Q: What is the target, and where is the site?

A: It is mercuric reductase from Actinomycetes, possibly just one domain. The site spans a helical face, a neighboring strand and adjoining loops. All structures and outcomes here are computed, not measured.

Q: Here is the target: MSTTVKVNGMTCNHCVAHVTEELMELPGVDAVDVTLDPKGTSEVRVTTSAEVSDEALRGAVDEAGNYSVVEIVRS

And the starting nanobody: EVQLVESGGGVVQPGGSLRLSCAASGFTISSSYLYWYRQAAGIERELIARIEPDGSIDYVDSVKGRFTISRDNSENTMYLQMNSLRAEDTGLYYCAALVNPAGSGEWSFYWGQGTLVTVSS

Predicted structure:
Amino acid sequence: MSTTVKVNGMTCNHCVAHVTEELMELPGVDAVDVTLDPKGTSEVRVTTSAEVSDEALRGAVDEAGNYSVVEIVRS
Amino acid sequence: EVQLVESGGGVVQPGGSLRLSCAASGFTISSSYLYWYRQAAGIERELIARIEPDGSIDYVDSVKGRFTISRDNSENTMYLQMNSLRAEDTGLYYCAALVNPAGSGEWSFYWGQGTLVTVSS
Repeated sequence: MSTTVKVNGMTCNHCVAHVTEELMELPGVDAVDVTLDPKGTSEVRVTTSAEVSDEALRGAVDEAGNYSVVEIVRS
Repeated sequence: EVQLVESGGGVVQPGGSLRLSCAASGFTISSSYLYWYRQAAGIERELIARIEPDGSIDYVDSVKGRFTISRDNSENTMYLQMNSLRAEDTGLYYCAALVNPAGSGEWSFYWGQGTLVTVSS
């Protein structure tokens, strides 16, 4: 399963690391790929083996820092 | 192809030491975020140590003072020195990396296969 979390406020490589670390702590998350856009909306693509709720995804991003989840796209 | 291969796991008595290795290929570890995780039976995988590209290191409190993460950029290999081992340190130990191979804005997280550490009297 693949879910794209669109995030504003990720301005540097350290932001990518923090967000990835929090997402990898969630049960059912197998992989994370990030397209970093420091001046716009970054795309965080989460590969899962089990269902991960919108609330869990937002919670992980919130734990990583002061970022804004602007959209969650399921595919 | 990115690959991480752990080695060095084994059986050790409480108070003993082990050194884990994580050999990386397909990317340069000096520009990557590098991690050790562990997973005991019936427990969620736990991040225990991190080393950043600039050399900054962080540990979970339960291993501080006992475990040391390090890297050898010329060998493209990361290490975890584990001292004063305890029964609760038993588990499967994974290395992992957050990689930016092109130096672009594209990042991917990769796992090794794990190496088993058993601490038993």

How should I read the trials?

A: Each modifies the baseline, the best design so far. Replaced residues are the nanobody's, and their contact partners are the target's. Numbering is sequential along each chain, not an antibody scheme.

Q: Tell me if glutamate 52 to glycine, tryptophan 107 to tyrosine and phenylalanine 109 to leucine compromise binding.

A: Glu52 in CDR2 grazes His14. In CDR3, Trp107 rests against Asn13 and Val16, and Phe109 against Thr20 and Met24; their backbones pair with Val34 and Val32, respectively. Predicted binding strengthens, making this the baseline. Tyr107 keeps those contacts and adds Leu36, perhaps fitting better. Gly52 has no stable partner, and Leu109 keeps the packing without the backbone bond. The nanobody's Leu98 and Trp111 also let go of Thr20 and Asp30, respectively.

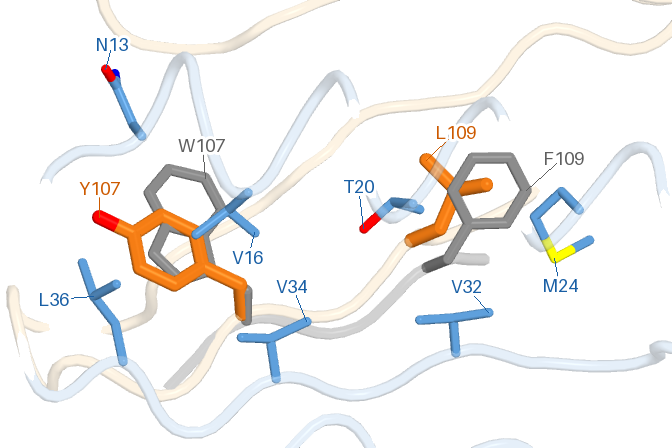
Tryptophan 107 to tyrosine and phenylalanine 109 to leucine, old side chains gray and new orange, with target Asn13, Val16, Thr20, Met24 and Leu36 in blue. Each close-up shows one of several predicted models, with close polar atoms joined by dashes; the text goes by what most predictions agree on, which may be fewer bonds.

Q: Are arginine 50 to lysine and tyrosine 107 to asparagine bad news?

A: Arg50 in CDR2 forms a salt bridge with Glu21, while Tyr107 touches Asn13, Val16 and Leu36. Yes, predicted binding suffers. Lys50 keeps the bridge, but Asn107 loses Asn13 and Leu36, and nearby hydrogen bonds to Thr35 and Leu36 disappear. A small amide probably cannot fill the ring's space.

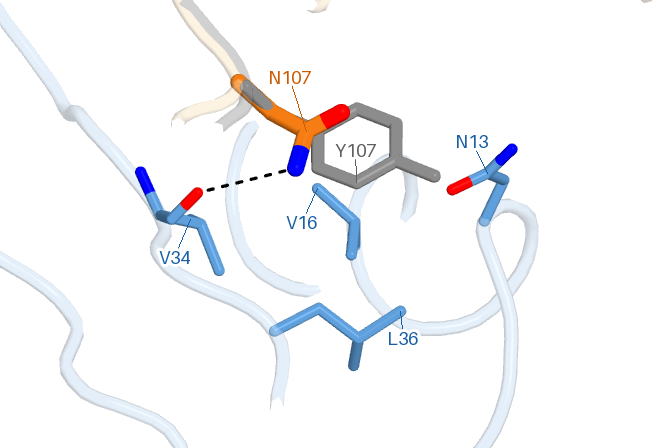
Tyrosine 107 to asparagine, with target Asn13, Val16, Val34 and Leu36.

Q: Would serine 56 to arginine and glutamate 106 to isoleucine improve the baseline?

A: Ser56 has no stable partner; Glu106 hydrogen-bonds to Thr35. No, the prediction is a lateral change, so the baseline stays. Arg56 remains unengaged and Ile106 only skims the strand, suggesting that the Thr35 bond is dispensable.

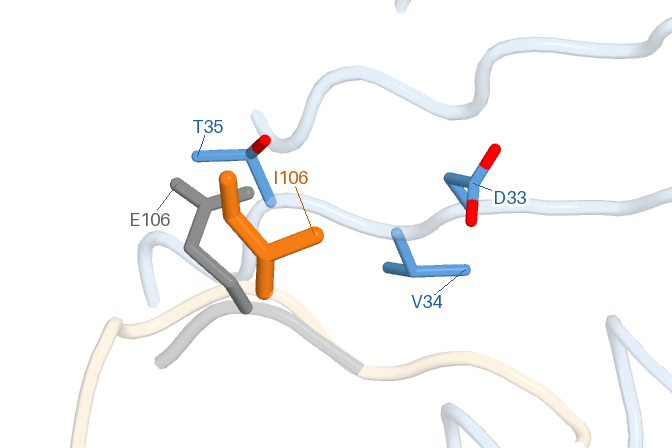
Glutamate 106 to isoleucine, with target Asp33, Val34 and Thr35.

Q: Do tyrosine 33 to phenylalanine, aspartate 58 to glycine and glutamate 106 to isoleucine compromise binding?

A: Tyr33 in CDR1 covers Asn13, His14 and Ala17 and hydrogen-bonds to His14. Asp58 has no lasting contact, and Glu106 bonds to Thr35. They strengthen predicted binding, and all carry forward. Phe33 covers the same patch without a hydroxyl, so the ring apparently suffices. Gly58 stays unengaged and Ile106 skims the strand, leaving the gain unexplained.

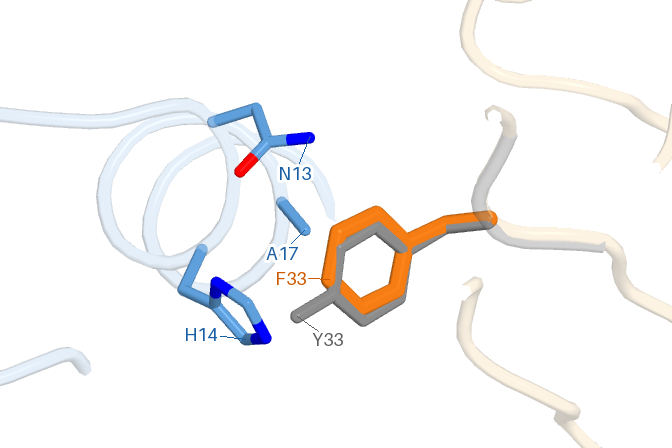
Tyrosine 33 to phenylalanine, with target Asn13, His14 and Ala17.

Q: Are serine 31 to aspartate, isoleucine 106 to threonine and serine 108 to asparagine bad news?

A: Ser31 brushes Asn13, Ile106 skims the strand, and Ser108 hydrogen-bonds to Asp33. Yes, modelled binding suffers. Asp31 still brushes Asn13, Thr106 bonds to Thr35 and Asn108 retains the Asp33 bond, so the contacts offer no clear cause.

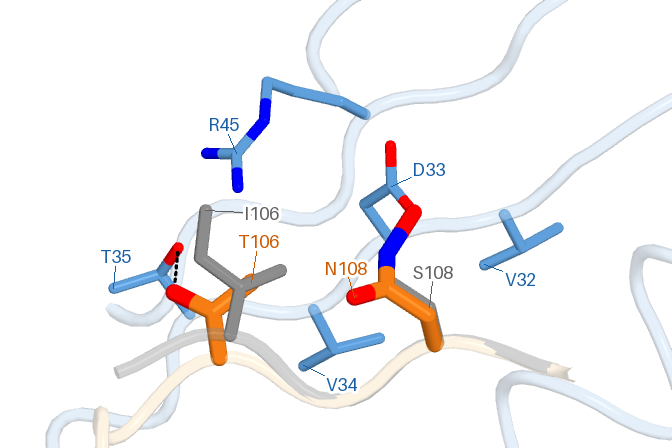
Isoleucine 106 to threonine and serine 108 to asparagine, with target Asp33 and Thr35.

Q: Would tyrosine 107 to tryptophan and serine 108 to methionine be an improvement?

A: Tyr107 lies against Asn13, Val16 and Leu36, beside Ser108's bond to Asp33. No, a large setback is predicted. Trp107 misses Leu36, and Met108 touches Asp33 without hydrogen bonding. Despite contacts gained elsewhere, a greasy chain against a carboxylate may be costly, though either replacement could be responsible.

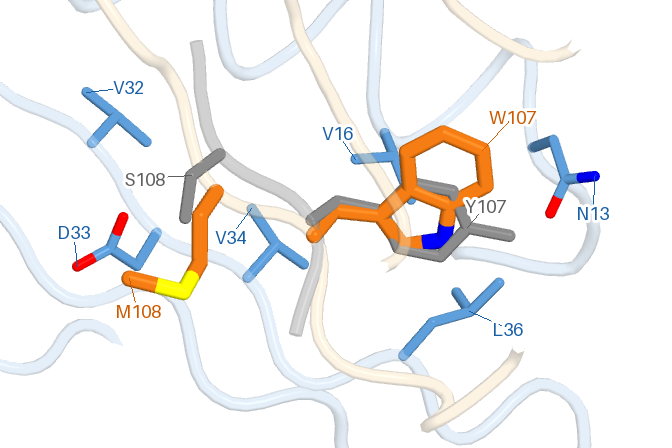
Tyrosine 107 to tryptophan and serine 108 to methionine, with target Asn13, Val16, Asp33 and Leu36.

Q: Tell me if tyrosine 35 to lysine and arginine 50 to serine compromise binding.

A: Both residues grip Glu21, Tyr35 by a hydrogen bond and Arg50 by its salt bridge. Yes, predicted binding is severely compromised. No reliable arrangement emerges, suggesting that a relocated positive charge cannot stand in for this pair.

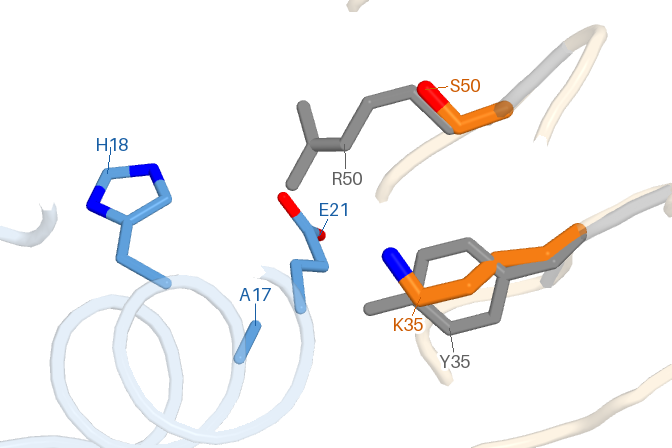
Tyrosine 35 to lysine and arginine 50 to serine, overlaid on the baseline pose, with target Ala17, His18 and Glu21.

Q: Are tyrosine 35 to tryptophan, aspartate 54 to glutamate and isoleucine 106 to proline bad news?

A: Tyr35 holds Glu21, Asp54 grazes His14, and Ile106 skims the strand. Yes, predicted binding suffers greatly. Trp35 still bonds to Glu21 but leans on Ala17, Glu54 bonds to His14, and Pro106 makes only glancing contact. Tryptophan's bulk or proline's backbone constraint might be responsible.

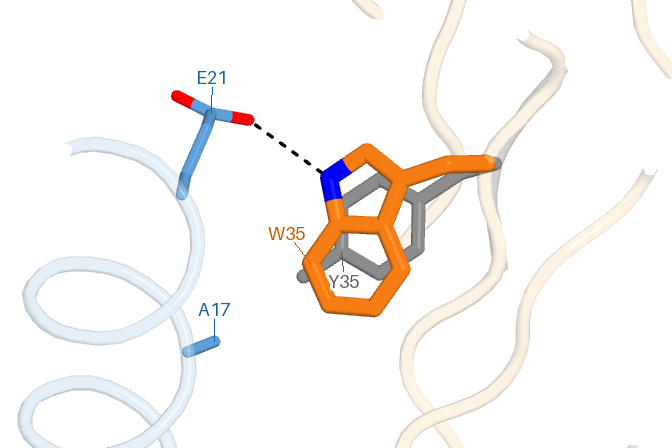
Tyrosine 35 to tryptophan, with target Ala17 and Glu21.

Q: Would phenylalanine 33 to isoleucine and glycine 52 to glutamate improve the baseline?

A: Phe33 covers Asn13, His14 and Ala17, while Gly52 is unengaged. No, this is a large computed setback. Glu52 gains a hydrogen bond to His14, but Ile33 hardly reaches the patch. A flat ring probably covers this helix better than a branched chain.

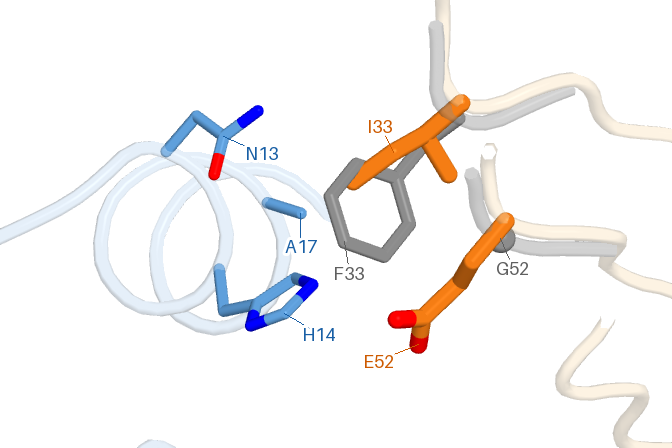
Phenylalanine 33 to isoleucine and glycine 52 to glutamate, with target Asn13, His14 and Ala17.

Q: Do arginine 50 to tyrosine, leucine 98 to valine and glycine 105 to glutamine compromise binding?

A: Arg50 pairs with Glu21, Leu98 sits against Val16 and Ala17, and Gly105 grazes Val34 through Leu36. Yes, severely, in the prediction. The nanobody shifts: Tyr50 meets His14, Val98 meets Asn13 and Val16, and Gln105 remains peripheral. Its Tyr35 also leaves Glu21, so the lost salt bridge may have anchored the orientation.

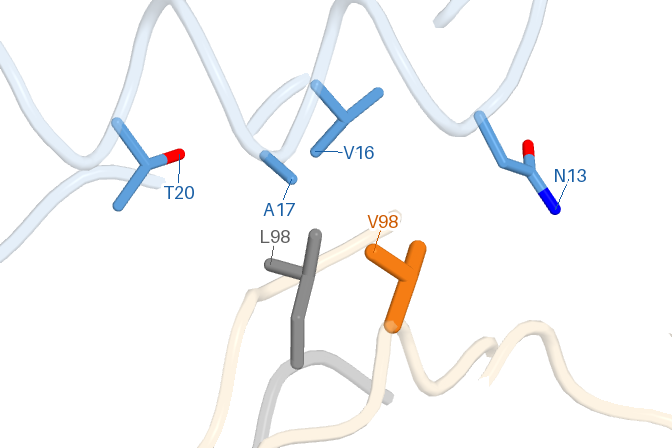
Leucine 98 to valine, with target Asn13, Val16, Ala17 and Thr20.

Q: Are tyrosine 35 to phenylalanine, arginine 50 to asparagine and tyrosine 107 to phenylalanine bad news?

A: Tyr35 and Arg50 hold Glu21; Tyr107 touches Asn13, Val16 and Leu36. Yes, expected binding drops sharply, and the placement becomes uncertain. Removing both the hydroxyl and the charge facing Glu21 is a plausible cause.

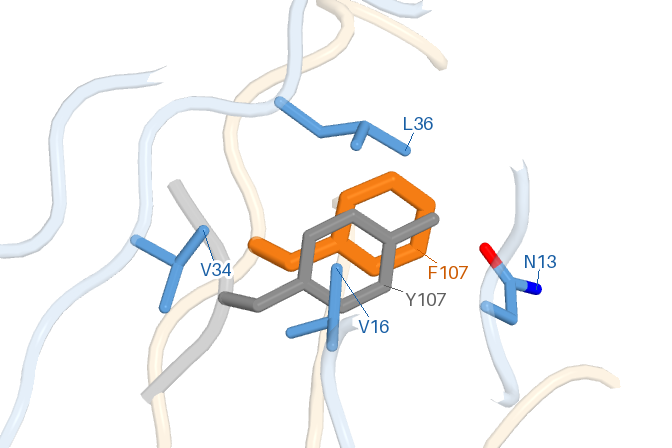
Tyrosine 107 to phenylalanine, with target Asn13, Val16, Val34 and Leu36.

Q: Would phenylalanine 33 to tyrosine, proline 53 to arginine and leucine 98 to valine be an improvement?

A: Phe33 and Leu98 lie on the helix around Ala17, and Pro53 brushes Asn13. No, a large setback is predicted, with no trustworthy structure. Earlier designs accommodate Tyr33, so suspicion falls more on losing proline's rigidity or leucine's reach.

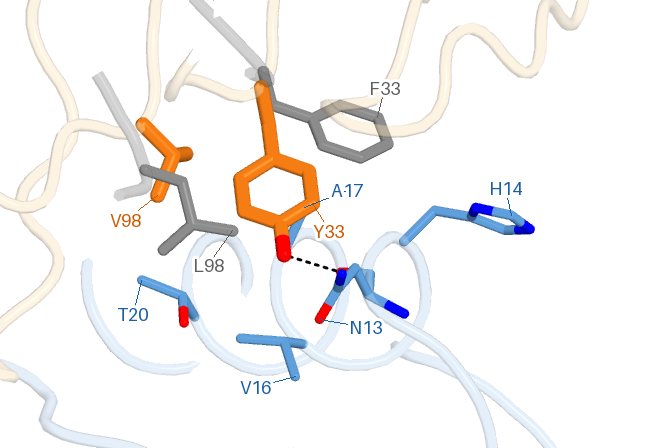
Phenylalanine 33 to tyrosine and leucine 98 to valine, with target Asn13, His14, Val16 and Ala17.

Q: Tell me if tyrosine 35 to arginine and arginine 50 to tyrosine compromise binding.

A: This exchanges the partners of target Glu21. Yes, predicted binding is badly compromised, and the nanobody cannot be placed reliably. The carboxylate seemingly needs these groups in particular positions.

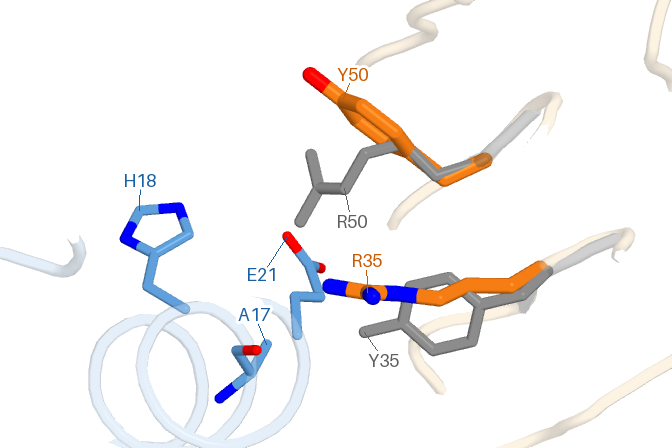
Tyrosine 35 to arginine and arginine 50 to tyrosine, overlaid on the baseline pose, with target Ala17, His18 and Glu21.

Q: Are tyrosine 35 to glutamine, proline 53 to valine and aspartate 54 to leucine bad news?

A: Tyr35 bonds to Glu21, while Pro53 grazes Asn13 and Asp54 grazes His14. Yes, modelled binding suffers greatly, leaving no dependable contacts to inspect. Glutamine may lack tyrosine's reach, or CDR2 may change shape.

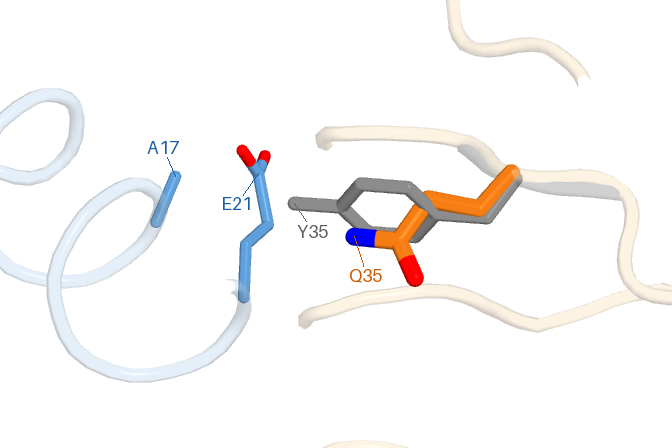
Tyrosine 35 to glutamine, overlaid on the baseline pose, with target Ala17 and Glu21.

Q: Would isoleucine 106 to lysine and serine 108 to phenylalanine improve the baseline?

A: Ile106 skims the strand where Ser108 bonds to Asp33. No, it is a predicted setback. Lys106 rests on Thr35 and Phe108 on Asp33, while the nanobody's Leu109 loses Thr20. Giving up the Asp33 hydrogen bond may contribute.

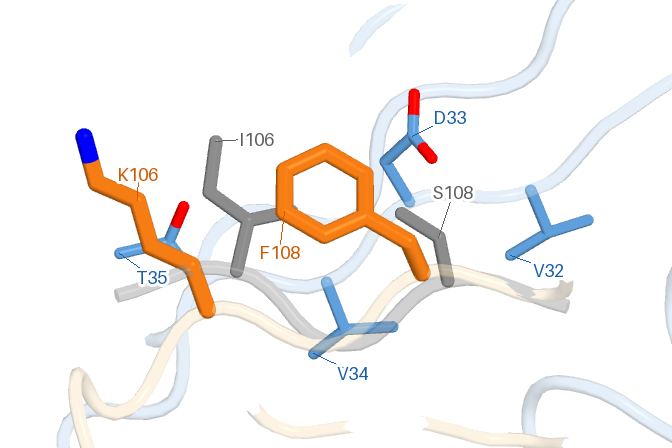
Isoleucine 106 to lysine and serine 108 to phenylalanine, with target Asp33 and Thr35.

Q: Do alanine 102 to proline and serine 104 to threonine compromise binding?

A: Neither CDR3 residue has a stable partner. The replacements strengthen predicted binding and join the baseline. Pro102 and Thr104 are equally unengaged, so contacts do not explain it; they might stiffen the loop.

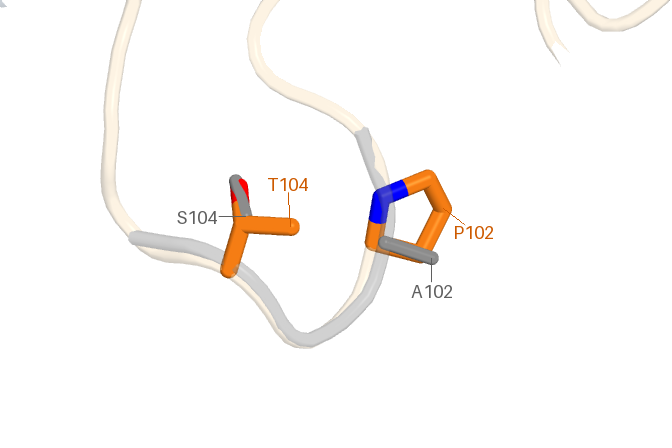
Alanine 102 to proline and serine 104 to threonine, with no target residue near enough to show.

Q: Which design is best overall?

A: That latest baseline, with a confidently modelled interface and far better predicted binding than the start. It carries Phe33, Gly52, Gly58, Pro102, Thr104, Ile106, Tyr107 and Leu109: EVQLVESGGGVVQPGGSLRLSCAASGFTISSSFLYWYRQAAGIERELIARIGPDGSIGYVDSVKGRFTISRDNSENTMYLQMNSLRAEDTGLYYCAALVNPPGTGIYSLYWGQGTLVTVSS

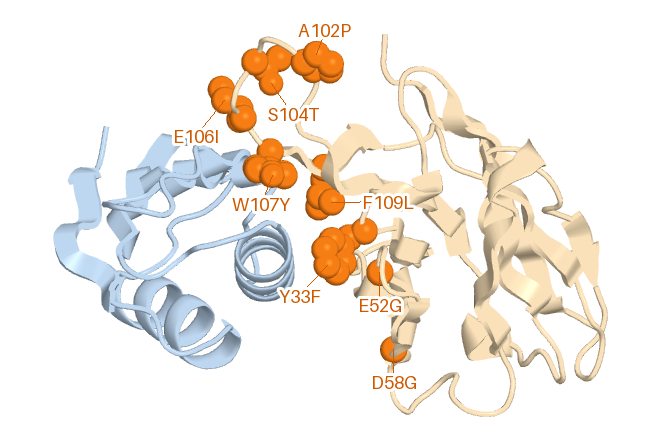
The final complex, target pale blue and nanobody pale orange, with side chains that differ from the start as orange spheres.

Q: What does this target want from a binder?

A: Since replacements come in groups, individual preferences are inferences. Along the helix, the predictions favor Tyr35 and Arg50 offering a hydroxyl and a positive charge to target Glu21, an aromatic ring at 33 over target Asn13, His14 and Ala17, and Leu98 against target Val16 and Ala17. Toward the strand, they favor Tyr107 reaching target Leu36 and pairing backbones with Val34, a small polar Ser108 for target Asp33, and hydrophobic Leu109 and Trp111 around target Met24.

They disfavor disturbing the partners of Glu21, giving up the rings at 33 or 107, and enlarging 108. An added hydrogen bond at the edge is no assurance of better predicted binding.